Engineer: The target is heat shock protein 15 from Coprothermobacter: MRLDKFLKESGIIKRRTLAQRIIQAGYVKINGKLAKQSDPVKVDDMIEVDTPVAYTRYVVINVERPSKAELQERIKKTDDFS

The starting antibody Fv is: VH: QVKLVESGGGVVQPGRSLRLSCEASGFTYDRDPVHWVRQAPGKGLEWVAVIFVDIDFKYYADSVKGRFTISRDNSKNTVFMQMDSLRAEDTAVYYCHRDNFRRPGGDDYWGQGTLVTVSS VL: DIQMTQSPSTLSASVGDRVTITCRASQFNRINLAWYQQKPGKAPKLLIYKGSKLASGVPSRFSGSGSETHFTLTISSLQPDDVATYYCQEASLKGTTFGQGTKVEIK

The predicted pose of the binder on its target:
Amino acid sequence: MRLDKFLKESGIIKRRTLAQRIIQAGYVKINGKLAKQSDPVKVDDMIEVDTPVAYTRYVVINVERPSKAELQERIKKTDDFS
Amino acid sequence: QVKLVESGGGVVQPGRSLRLSCEASGFTYDRDPVHWVRQAPGKGLEWVAVIFVDIDFKYYADSVKGRFTISRDNSKNTVFMQMDSLRAEDTAVYYCHRDNFRRPGGDDYWGQGTLVTVSS
Amino acid sequence: DIQMTQSPSTLSASVGDRVTITCRASQFNRINLAWYQQKPGKAPKLLIYKGSKLASGVPSRFSGSGSETHFTLTISSLQPDDVATYYCQEASLKGTTFGQGTKVEIK
């Protein structure tokens, strides 16, 4: 699944066009590398959304029916604030 | 060096409108998010709205959705909040607030606040 | 739909005491927890961002810690200048929520 669609379908970002703008602005990484809108998202990928407003990390559990609740539960193991 | 100054507060009757302004001064251009945060007399802080022009993003607290509109004039580095259909519970000091948590130290700035009083 | 519960609502302590304020988030995405200080008649000021990072100019006696849904602000040795109300904040691209505040007083 494309990264921009994944962010919208998972509920991380409300609208797909907003997800595209966040990615274009350079605020998203996959596995530590700056991401592009069309990058494929795979199970076990770590997605970072680092904006001026908020920083969050996600581990991808499911790419067919992504769920924010599942992603948020997985990310609670990565609680290093440094 | 950066300074935020709110204006446009005052006393109005319920159902009326006010427009708040937040003027930033300092460096020539600033694309960081700008928030409005309000505080009713003797109460805590309540976030109201944000505008973040880099990603064409606006968002509102449920208590103000459909009544308040945040906007920005990038050429004048000024953020506005149009407040329509004002209610008594909108009575508060309104702060504009800017930060960037990507920058070291958080880059946090607040204005002095402007008082809005909604009473009959 | 984030809700922040802060405790205690009021705290009275002596100069030199260790002070701890807690904040509970309704959701687990807590990397974005911030702490603000507000003195009477003044605008708020950022103390801690991203859970544990000190804001510019904040004394090192302030620290933030915690994970998941449970976070703390600690003042290692309370000073007279620390009399204020403290707010936790969780921010996201879907909205921002402040805790209800903790008023810190000196006995």
């Amino acid at each position: 699944m494309r990264l921009d669609k994944f962010l919208k379908e998972s509920g991380i970002i409300k609208r797909r066009t907003l997800a595209q703008r966040i990615i274009q602005a350079g605020y998203v990484k996959i596995n530590g590398k700056l991401a592009k809108q069309s990058d494929p998202v795979k199970v076990d990928d770590m997605i970072e959304v680092d904006t001026p407003v908020a920083y969050t990390r996600y581990v991808v559990i499911n790419v067919e029916r992504p769920s924010k609740a599942e992603l948020q539960e997985r990310i609670k193991k990565t609680d290093d604030f440094s | 060096q950066v300074k935020l100054v709110e204006s446009g507060g005052g006393v109005v009757q319920p159902g009326r409108s006010l427009r708040l302004s937040c003027e930033a001064s300092g460096f020539t251009y600033d694309r960081d998010p700008v928030h409005w945060v309000r505080q009713a007399p003797g109460k805590g802080l309540e976030w109201v709205a944000v505008i973040f022009v880099d990603i064409d993003f606006k968002y509102y607290a449920d208590s103000v959705k459909g009544r308040f509109t945040i906007s920005r004039d990038n050429s004048k580095n000024t953020v506005f909040m149009q407040m329509d259909s004002l209610r008594a519970e909108d009575t508060a000091v309104y702060y504009c607030h800017r930060d960037n948590f990507r920058r070291p130290g958080g880059d946090d700035y607040w204005g002095q606040g402007t008082l809005v009083t909604v009473s009959s | 739909d984030i809700q922040m519960t802060q405790s205690p609502s009021t705290l009275s302590a002596s100069v030199g005491d260790r002070v701890t304020i807690t904040c509970r988030a309704s959701q687990f995405n807590r990397i974005n927890l911030a702490w603000y200080q507000q003195k009477p008649g003044k605008a708020p000021k950022l103390l801690i961002y991203k859970g544990s990072k000190l804001a510019s100019g904040v004394p090192s006696r302030f620290s933030g810690s915690g994970s998941e849904t449970h976070f703390t602000l600690t003042i290692s040795s309370l000073q007279p200048d620390d009399v204020a109300t403290y707010y936790c904040q969780e921010a996201s691209l879907k909205g921002t929520t402040f805790g209800q505040g903790t008023k810190v007083e000196i006995k």

Where do they meet?

Analyst: I number each chain sequentially, with H: for heavy, L: for light and no prefix for the target. CDR-H2 lies against Y27 and the helix bearing L18, R21 and I22. CDR-H3 meets D50 and the loop around P52, while the light chain covers A54 and Y55. All structures and binding effects here are computed and would need confirming by experiment.

Engineer: With the start as the reference, what does L:F28Y+L:S52T do?

Analyst: L:F28 in CDR-L1 packs against L71, while L:S52 has no stable contact. The design ranks about level. The tyrosine instead lies against E73 and hydrogen-bonds to its backbone, apparently an even trade, and the threonine stays unengaged.

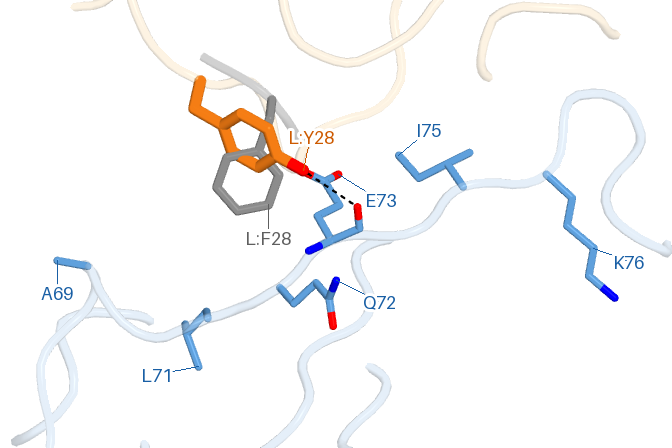
L:F28Y near L71 and E73, with the old side chain gray, the new one orange and target residues blue. In every panel, a dashed line is a polar contact in that particular model; the text follows the consensus of the predictions, so the two can differ.

Engineer: And H:F57I+H:F101S?

Analyst: H:F57 rests on L18, and H:F101 makes a backbone-to-backbone hydrogen bond with P52. Predicted binding hardly changes. The pose shifts, with H:I57 taking over the helix contacts of H:I55. The serine disengages, but H:R102 gains contacts, so gains may offset losses.

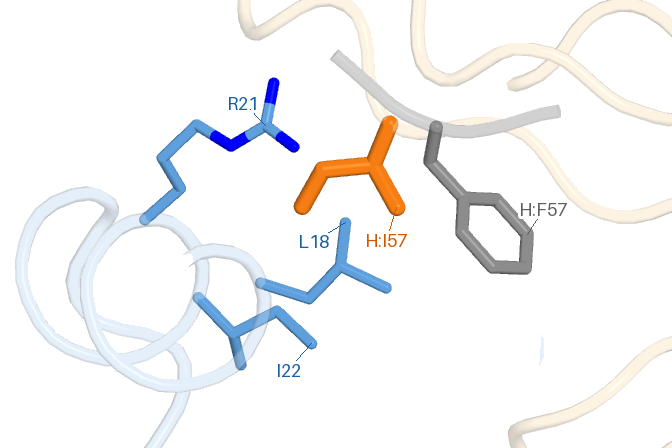
H:F57I beside L18, R21 and I22.

Engineer: What about H:I55L+L:K50W?

Analyst: H:I55 nestles among L18, R21, I22 and Y27. L:K50 touches Y55 and forms a salt bridge with D50. This is a far poorer predicted binder, with no reliable pose. Tryptophan cannot keep the salt bridge and leucine branches differently, so either could be responsible.

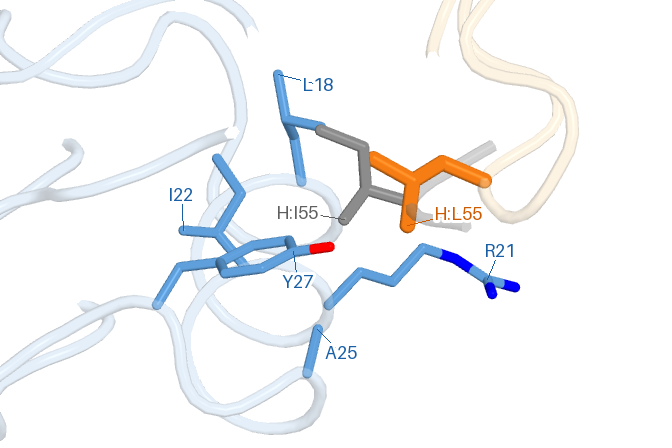
H:I55L laid onto the reference pose, near L18, I22 and Y27.

Engineer: How does H:D56T+H:Y59R fare?

Analyst: In CDR-H2, H:D56 leans on R21 and H:Y59 grazes K14. The pair ranks much lower, and its placement is uncertain. Removing an acid and adding a base near these positive residues may be unfavorable, though the effects aren't separated.

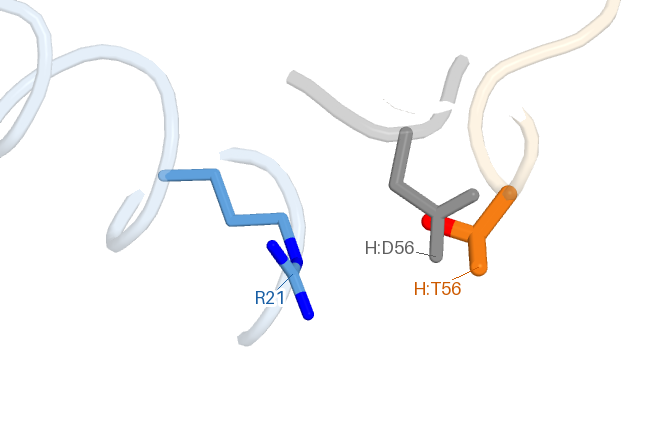
H:D56T laid onto the reference pose, beside R21.

Engineer: Suppose we make H:I55Q+H:D56V?

Analyst: Both original residues touch R21, and H:I55 also covers L18, I22 and Y27. The result is a much poorer predicted binder, lacking a dependable pose. Polar glutamine may suit that largely hydrophobic patch badly, and valine could strain the loop.

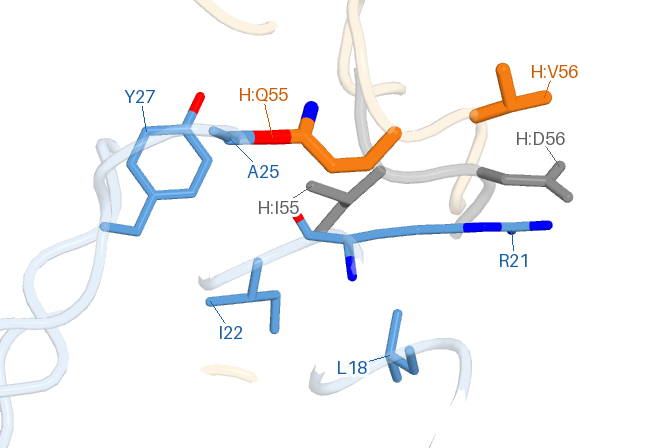
H:I55Q+H:D56V near L18, R21, I22 and Y27.

Engineer: What happens with H:D56N+L:L93I?

Analyst: H:D56 sits against R21, while L:L93 in CDR-L3 brushes I13, I22, T51, V53 and A54. The ranking holds steady. Asparagine keeps the R21 contact, suggesting the acid is dispensable, and isoleucine settles against T51 and V53.

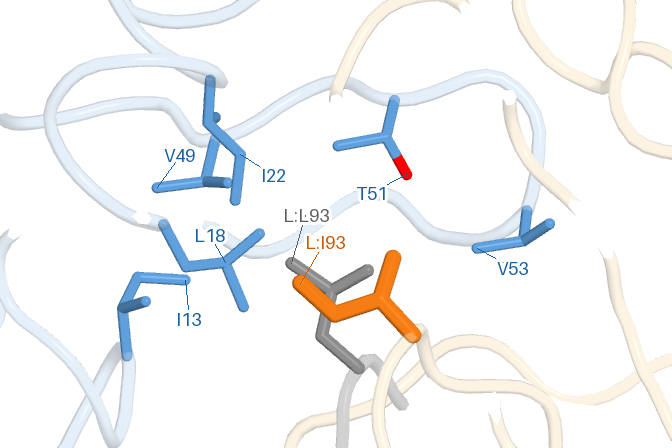
L:L93I near I13, T51 and V53.

Engineer: And H:I55W+L:N32Y?

Analyst: H:I55 occupies the patch between the helix and Y27. L:N32 contacts A54 and Y55, hydrogen-bonding to the latter's backbone. This design ranks far lower, and no trustworthy pose emerges. Either large ring could crowd a closely fitted site.

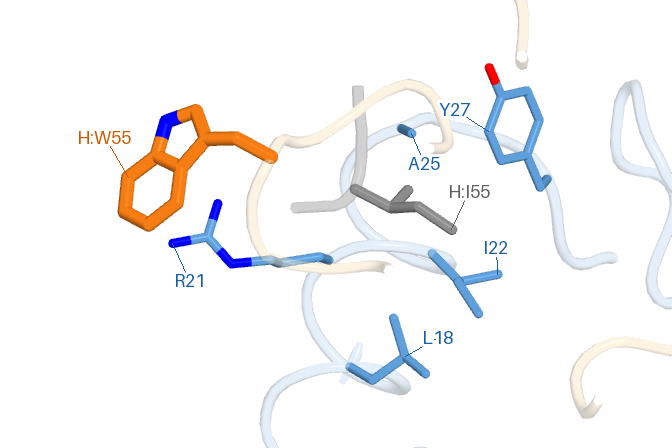
H:I55W laid onto the reference pose, near R21, I22 and Y27.

Engineer: What comes of H:R102H+L:N32I?

Analyst: H:R102 in CDR-H3 lies along Y27, T51 and P52, and holds D50 by a salt bridge and a hydrogen bond to its backbone. L:N32 bonds to the Y55 backbone. The variant is a far poorer predicted binder whose pose is unresolved. Histidine is shorter and mostly neutral, and isoleucine's side chain cannot hydrogen-bond, so both anchors may be lost.

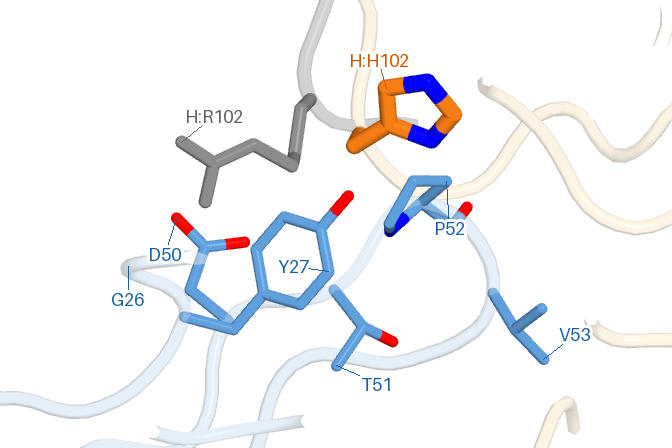
H:R102H laid onto the reference pose, near Y27, D50 and P52.

Engineer: How about H:D99T+L:R30S?

Analyst: H:D99 only skims P52, and L:R30 has no lasting contact. This is a better predicted binder and becomes the reference, carrying both mutations forward. The threonine still skims P52, while the serine meets T56. A smaller residue may let CDR-L1 approach more closely, but neither mutation can be credited alone.

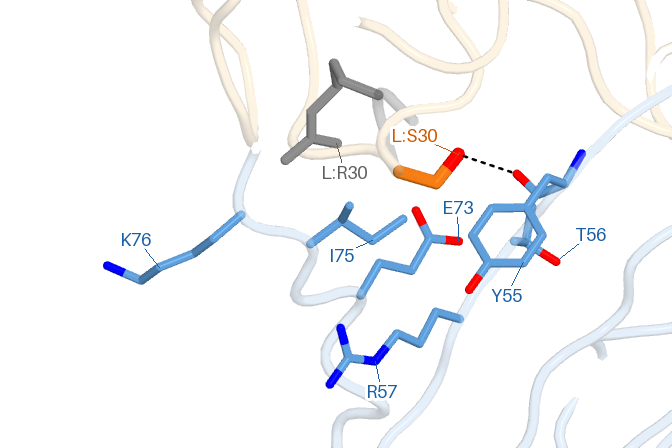
L:R30S near Y55, T56 and R57.

Engineer: On that reference, what does L:F28L+L:S52T do?

Analyst: L:F28 now lies against Q72 and E73, and L:S52 against F81. The design ranks much the same. Threonine keeps its contact while leucine lets go, so the ring seems to contribute little.

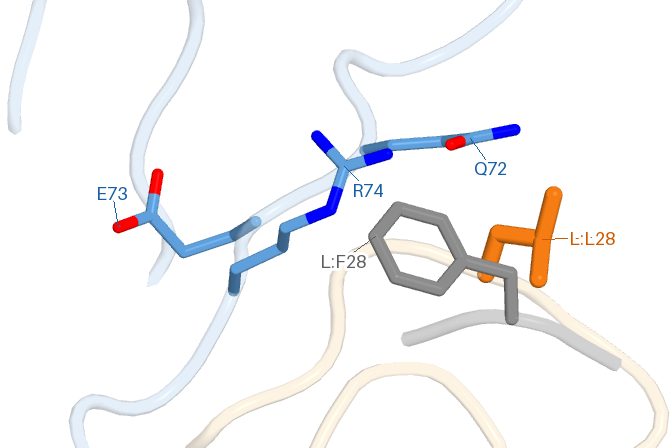
L:F28L near Q72, E73 and R74.

Engineer: And H:D56R+L:K53N?

Analyst: H:D56 touches R21, and L:K53 just reaches F81. It is a comparable predicted binder. The asparagine loses contact, while the arginine rests against R21 despite their like charges, with a hydrogen bond through its own backbone. Charge at H:56 therefore seems unimportant.

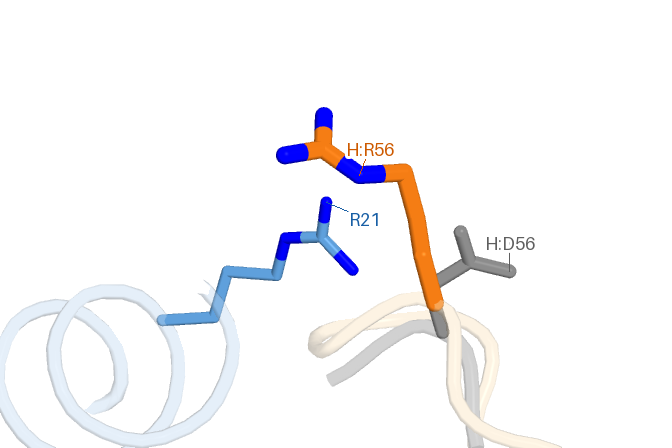
H:D56R beside R21.

Engineer: What about H:R102D+L:K94P?

Analyst: H:R102 pairs with D50, while L:K94 touches I12 and hydrogen-bonds to the G11 backbone. The ranking falls far lower, with no convincing pose. Aspartate would probably repel D50, and proline cannot donate a hydrogen bond and may distort CDR-L3.

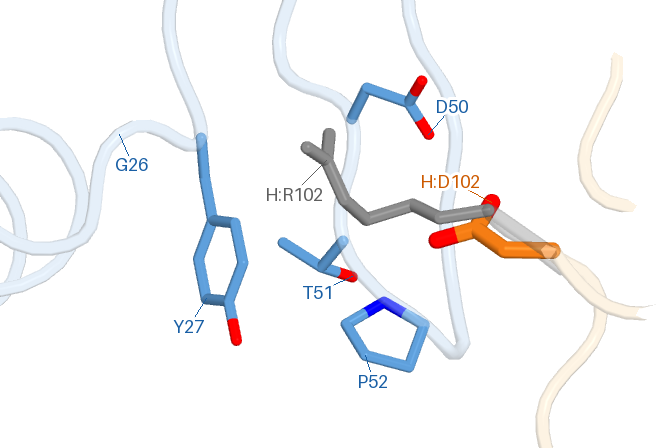
H:R102D near Y27, D50 and P52.

Engineer: Where does H:D54L+L:F28H land?

Analyst: H:D54 hydrogen-bonds to Y27, and L:F28 rests on Q72 and E73. It ranks alongside the reference. Leucine merely grazes Y27, and histidine K77, so neither original interaction looks essential.

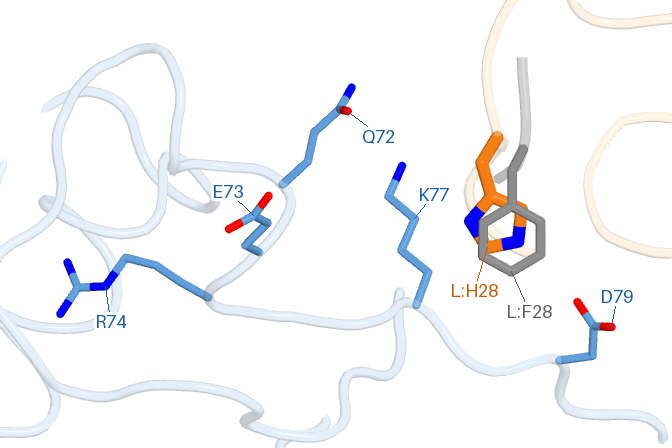
L:F28H near Q72, E73 and K77.

Engineer: And H:N100L+L:A91S?

Analyst: H:N100 sits against P52, and L:A91 lightly touches V53 and A54. This is a much poorer predicted binder. Serine gains a hydrogen bond to the V53 backbone, but leucine leaves P52, and H:F101 loses its backbone bond there. CDR-H3 may have been unseated.

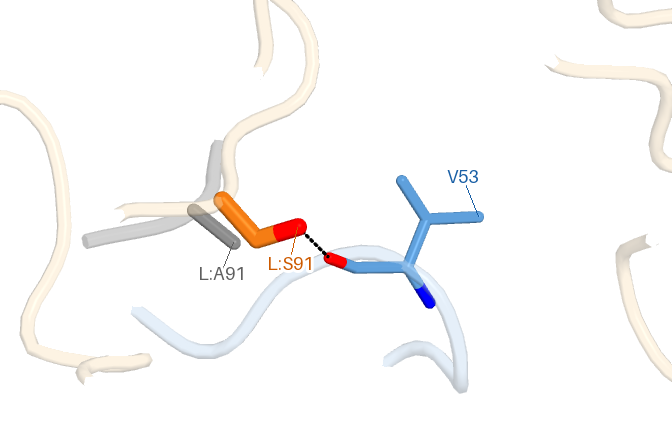
L:A91S beside V53.

Engineer: What does H:F52W+H:N100M+L:N29R+L:L54Y give?

Analyst: H:F52 covers Y27, P52 and V53, H:N100 touches P52, and neither light-chain residue is engaged. The combination ranks far lower. Tryptophan swaps V53 for T51, methionine keeps P52, and the light-chain replacements stay free. Elsewhere, the salt bridge from L:K50 to D50 disappears, as does H:I55's contact with L18. Added bulk may disturb the fit, though the source is unclear.

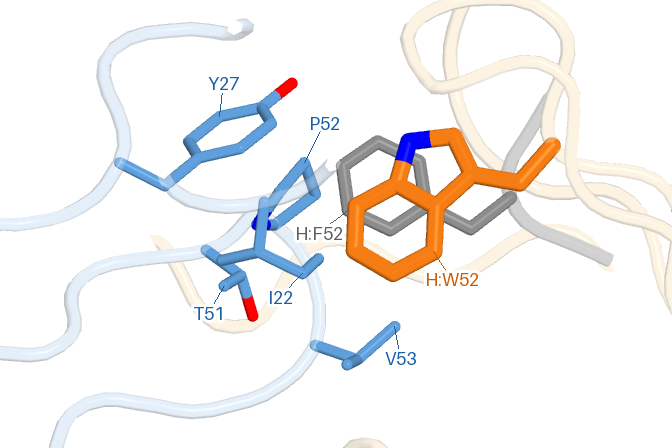
H:F52W near Y27, T51 and P52.

Engineer: How does H:H35F+H:I55Y+H:F101Y+H:R102Y compare?

Analyst: H:H35 brushes V53, H:I55 contacts the helix and Y27, H:F101 bonds to P52, and H:R102 pairs with D50. The design is a far poorer predicted binder and cannot be placed reliably. Crowding and the missing positive charge are both plausible causes.

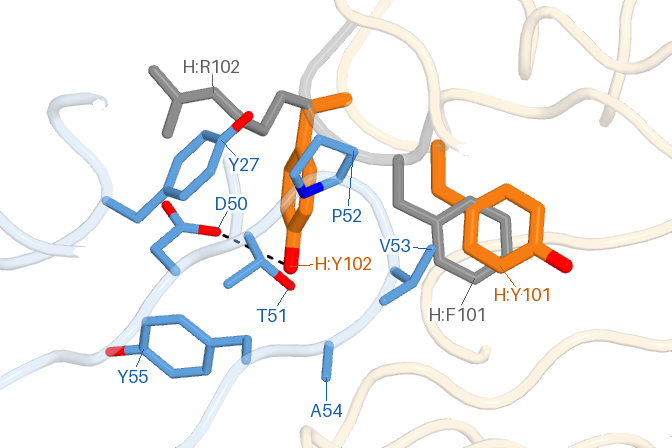
H:R102Y+H:F101Y near D50, P52 and V53.

Engineer: And H:R102K+H:P104G+L:N29T+L:K53T?

Analyst: H:R102 holds D50, L:K53 grazes F81, and the others have no persistent contact. The ranking is essentially unchanged. Lysine keeps the packing along Y27, D50, T51 and P52 without the salt bridge or hydrogen bond, and the other replacements touch little or nothing. A long, positive side chain may matter more than those particular bonds.

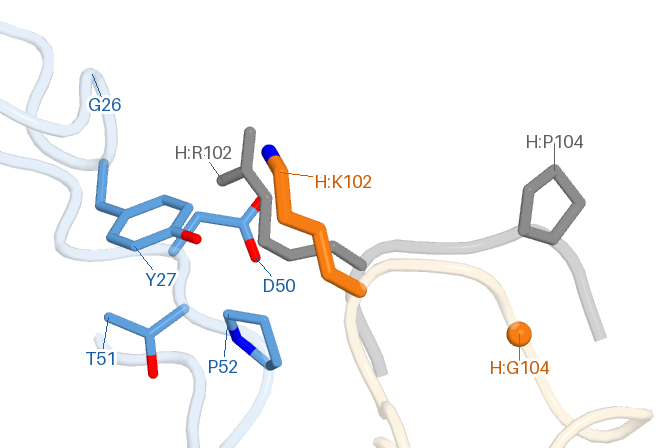
H:R102K+H:P104G near Y27, D50 and P52.

Engineer: What about H:P33A+H:F101S+L:L93D+L:T96V?

Analyst: H:P33 in CDR-H1 lies on P52 and V53, H:F101 bonds to the P52 backbone, L:L93 touches V53, and L:T96 is unengaged. This design ranks higher and becomes the reference. In a shifted pose, serine keeps the P52 bond and adds hydrogen bonds to the T51 and P52 backbones, while aspartate bonds to Y58. Alanine retains P52, and valine brushes V53. H:R31 gains A25 and Y27, H:H35 settles on V53, and CDR-H2 gives up some helix contacts. The new polar bonds may explain the gain, but H:F101S made none in its earlier pairing, so context appears to matter.

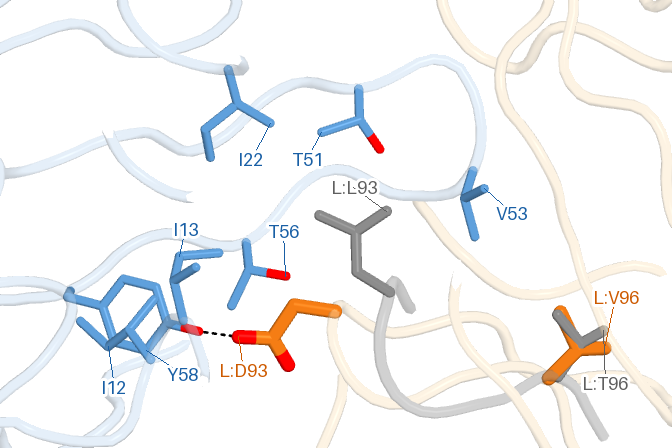
L:L93D+L:T96V near V53, T56 and Y58.

Engineer: Which design is best overall?

Analyst: That one, combining H:P33A+H:D99T+H:F101S+L:R30S+L:L93D+L:T96V. It is a far better predicted binder than the start, with moderate confidence in its interface.

Its sequence is: VH: QVKLVESGGGVVQPGRSLRLSCEASGFTYDRDAVHWVRQAPGKGLEWVAVIFVDIDFKYYADSVKGRFTISRDNSKNTVFMQMDSLRAEDTAVYYCHRTNSRRPGGDDYWGQGTLVTVSS VL: DIQMTQSPSTLSASVGDRVTITCRASQFNSINLAWYQQKPGKAPKLLIYKGSKLASGVPSRFSGSGSETHFTLTISSLQPDDVATYYCQEASDKGVTFGQGTKVEIK

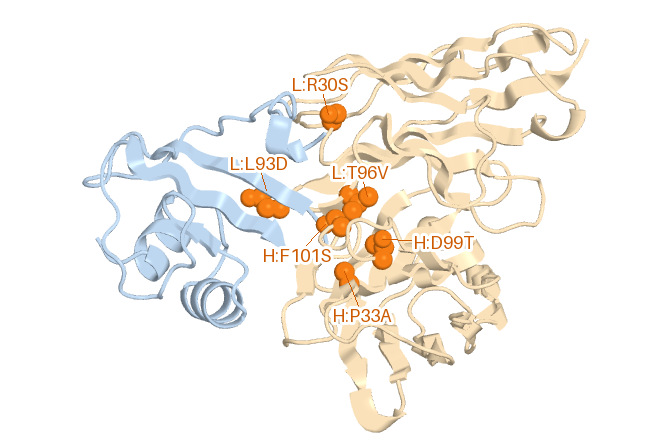
The final complex, with the target pale blue, the binder pale orange and side chains that differ from the start as orange spheres.

Engineer: So what does this target want from a binder?

Analyst: The predictions favor surrounding P52 and V53, with phenylalanine at H:52, asparagine at H:100 and, in the final setting, a small hydrogen-bonding residue at H:101. They favor arginine or lysine at H:102 beside D50, and isoleucine at H:55 against R21, I22 and Y27. On the light chain, they favor asparagine at L:32 for the Y55 backbone and, tentatively, aspartate at L:93 for Y58. H:54 and L:28 look tolerant, and H:56 accepts aspartate, asparagine or arginine.

They disfavor replacing H:I55, H:N100 or L:N32, putting an acid or ring at H:102, and adding bulk in the center of the site. Since the mutations always come in groups, each of these preferences remains an inference.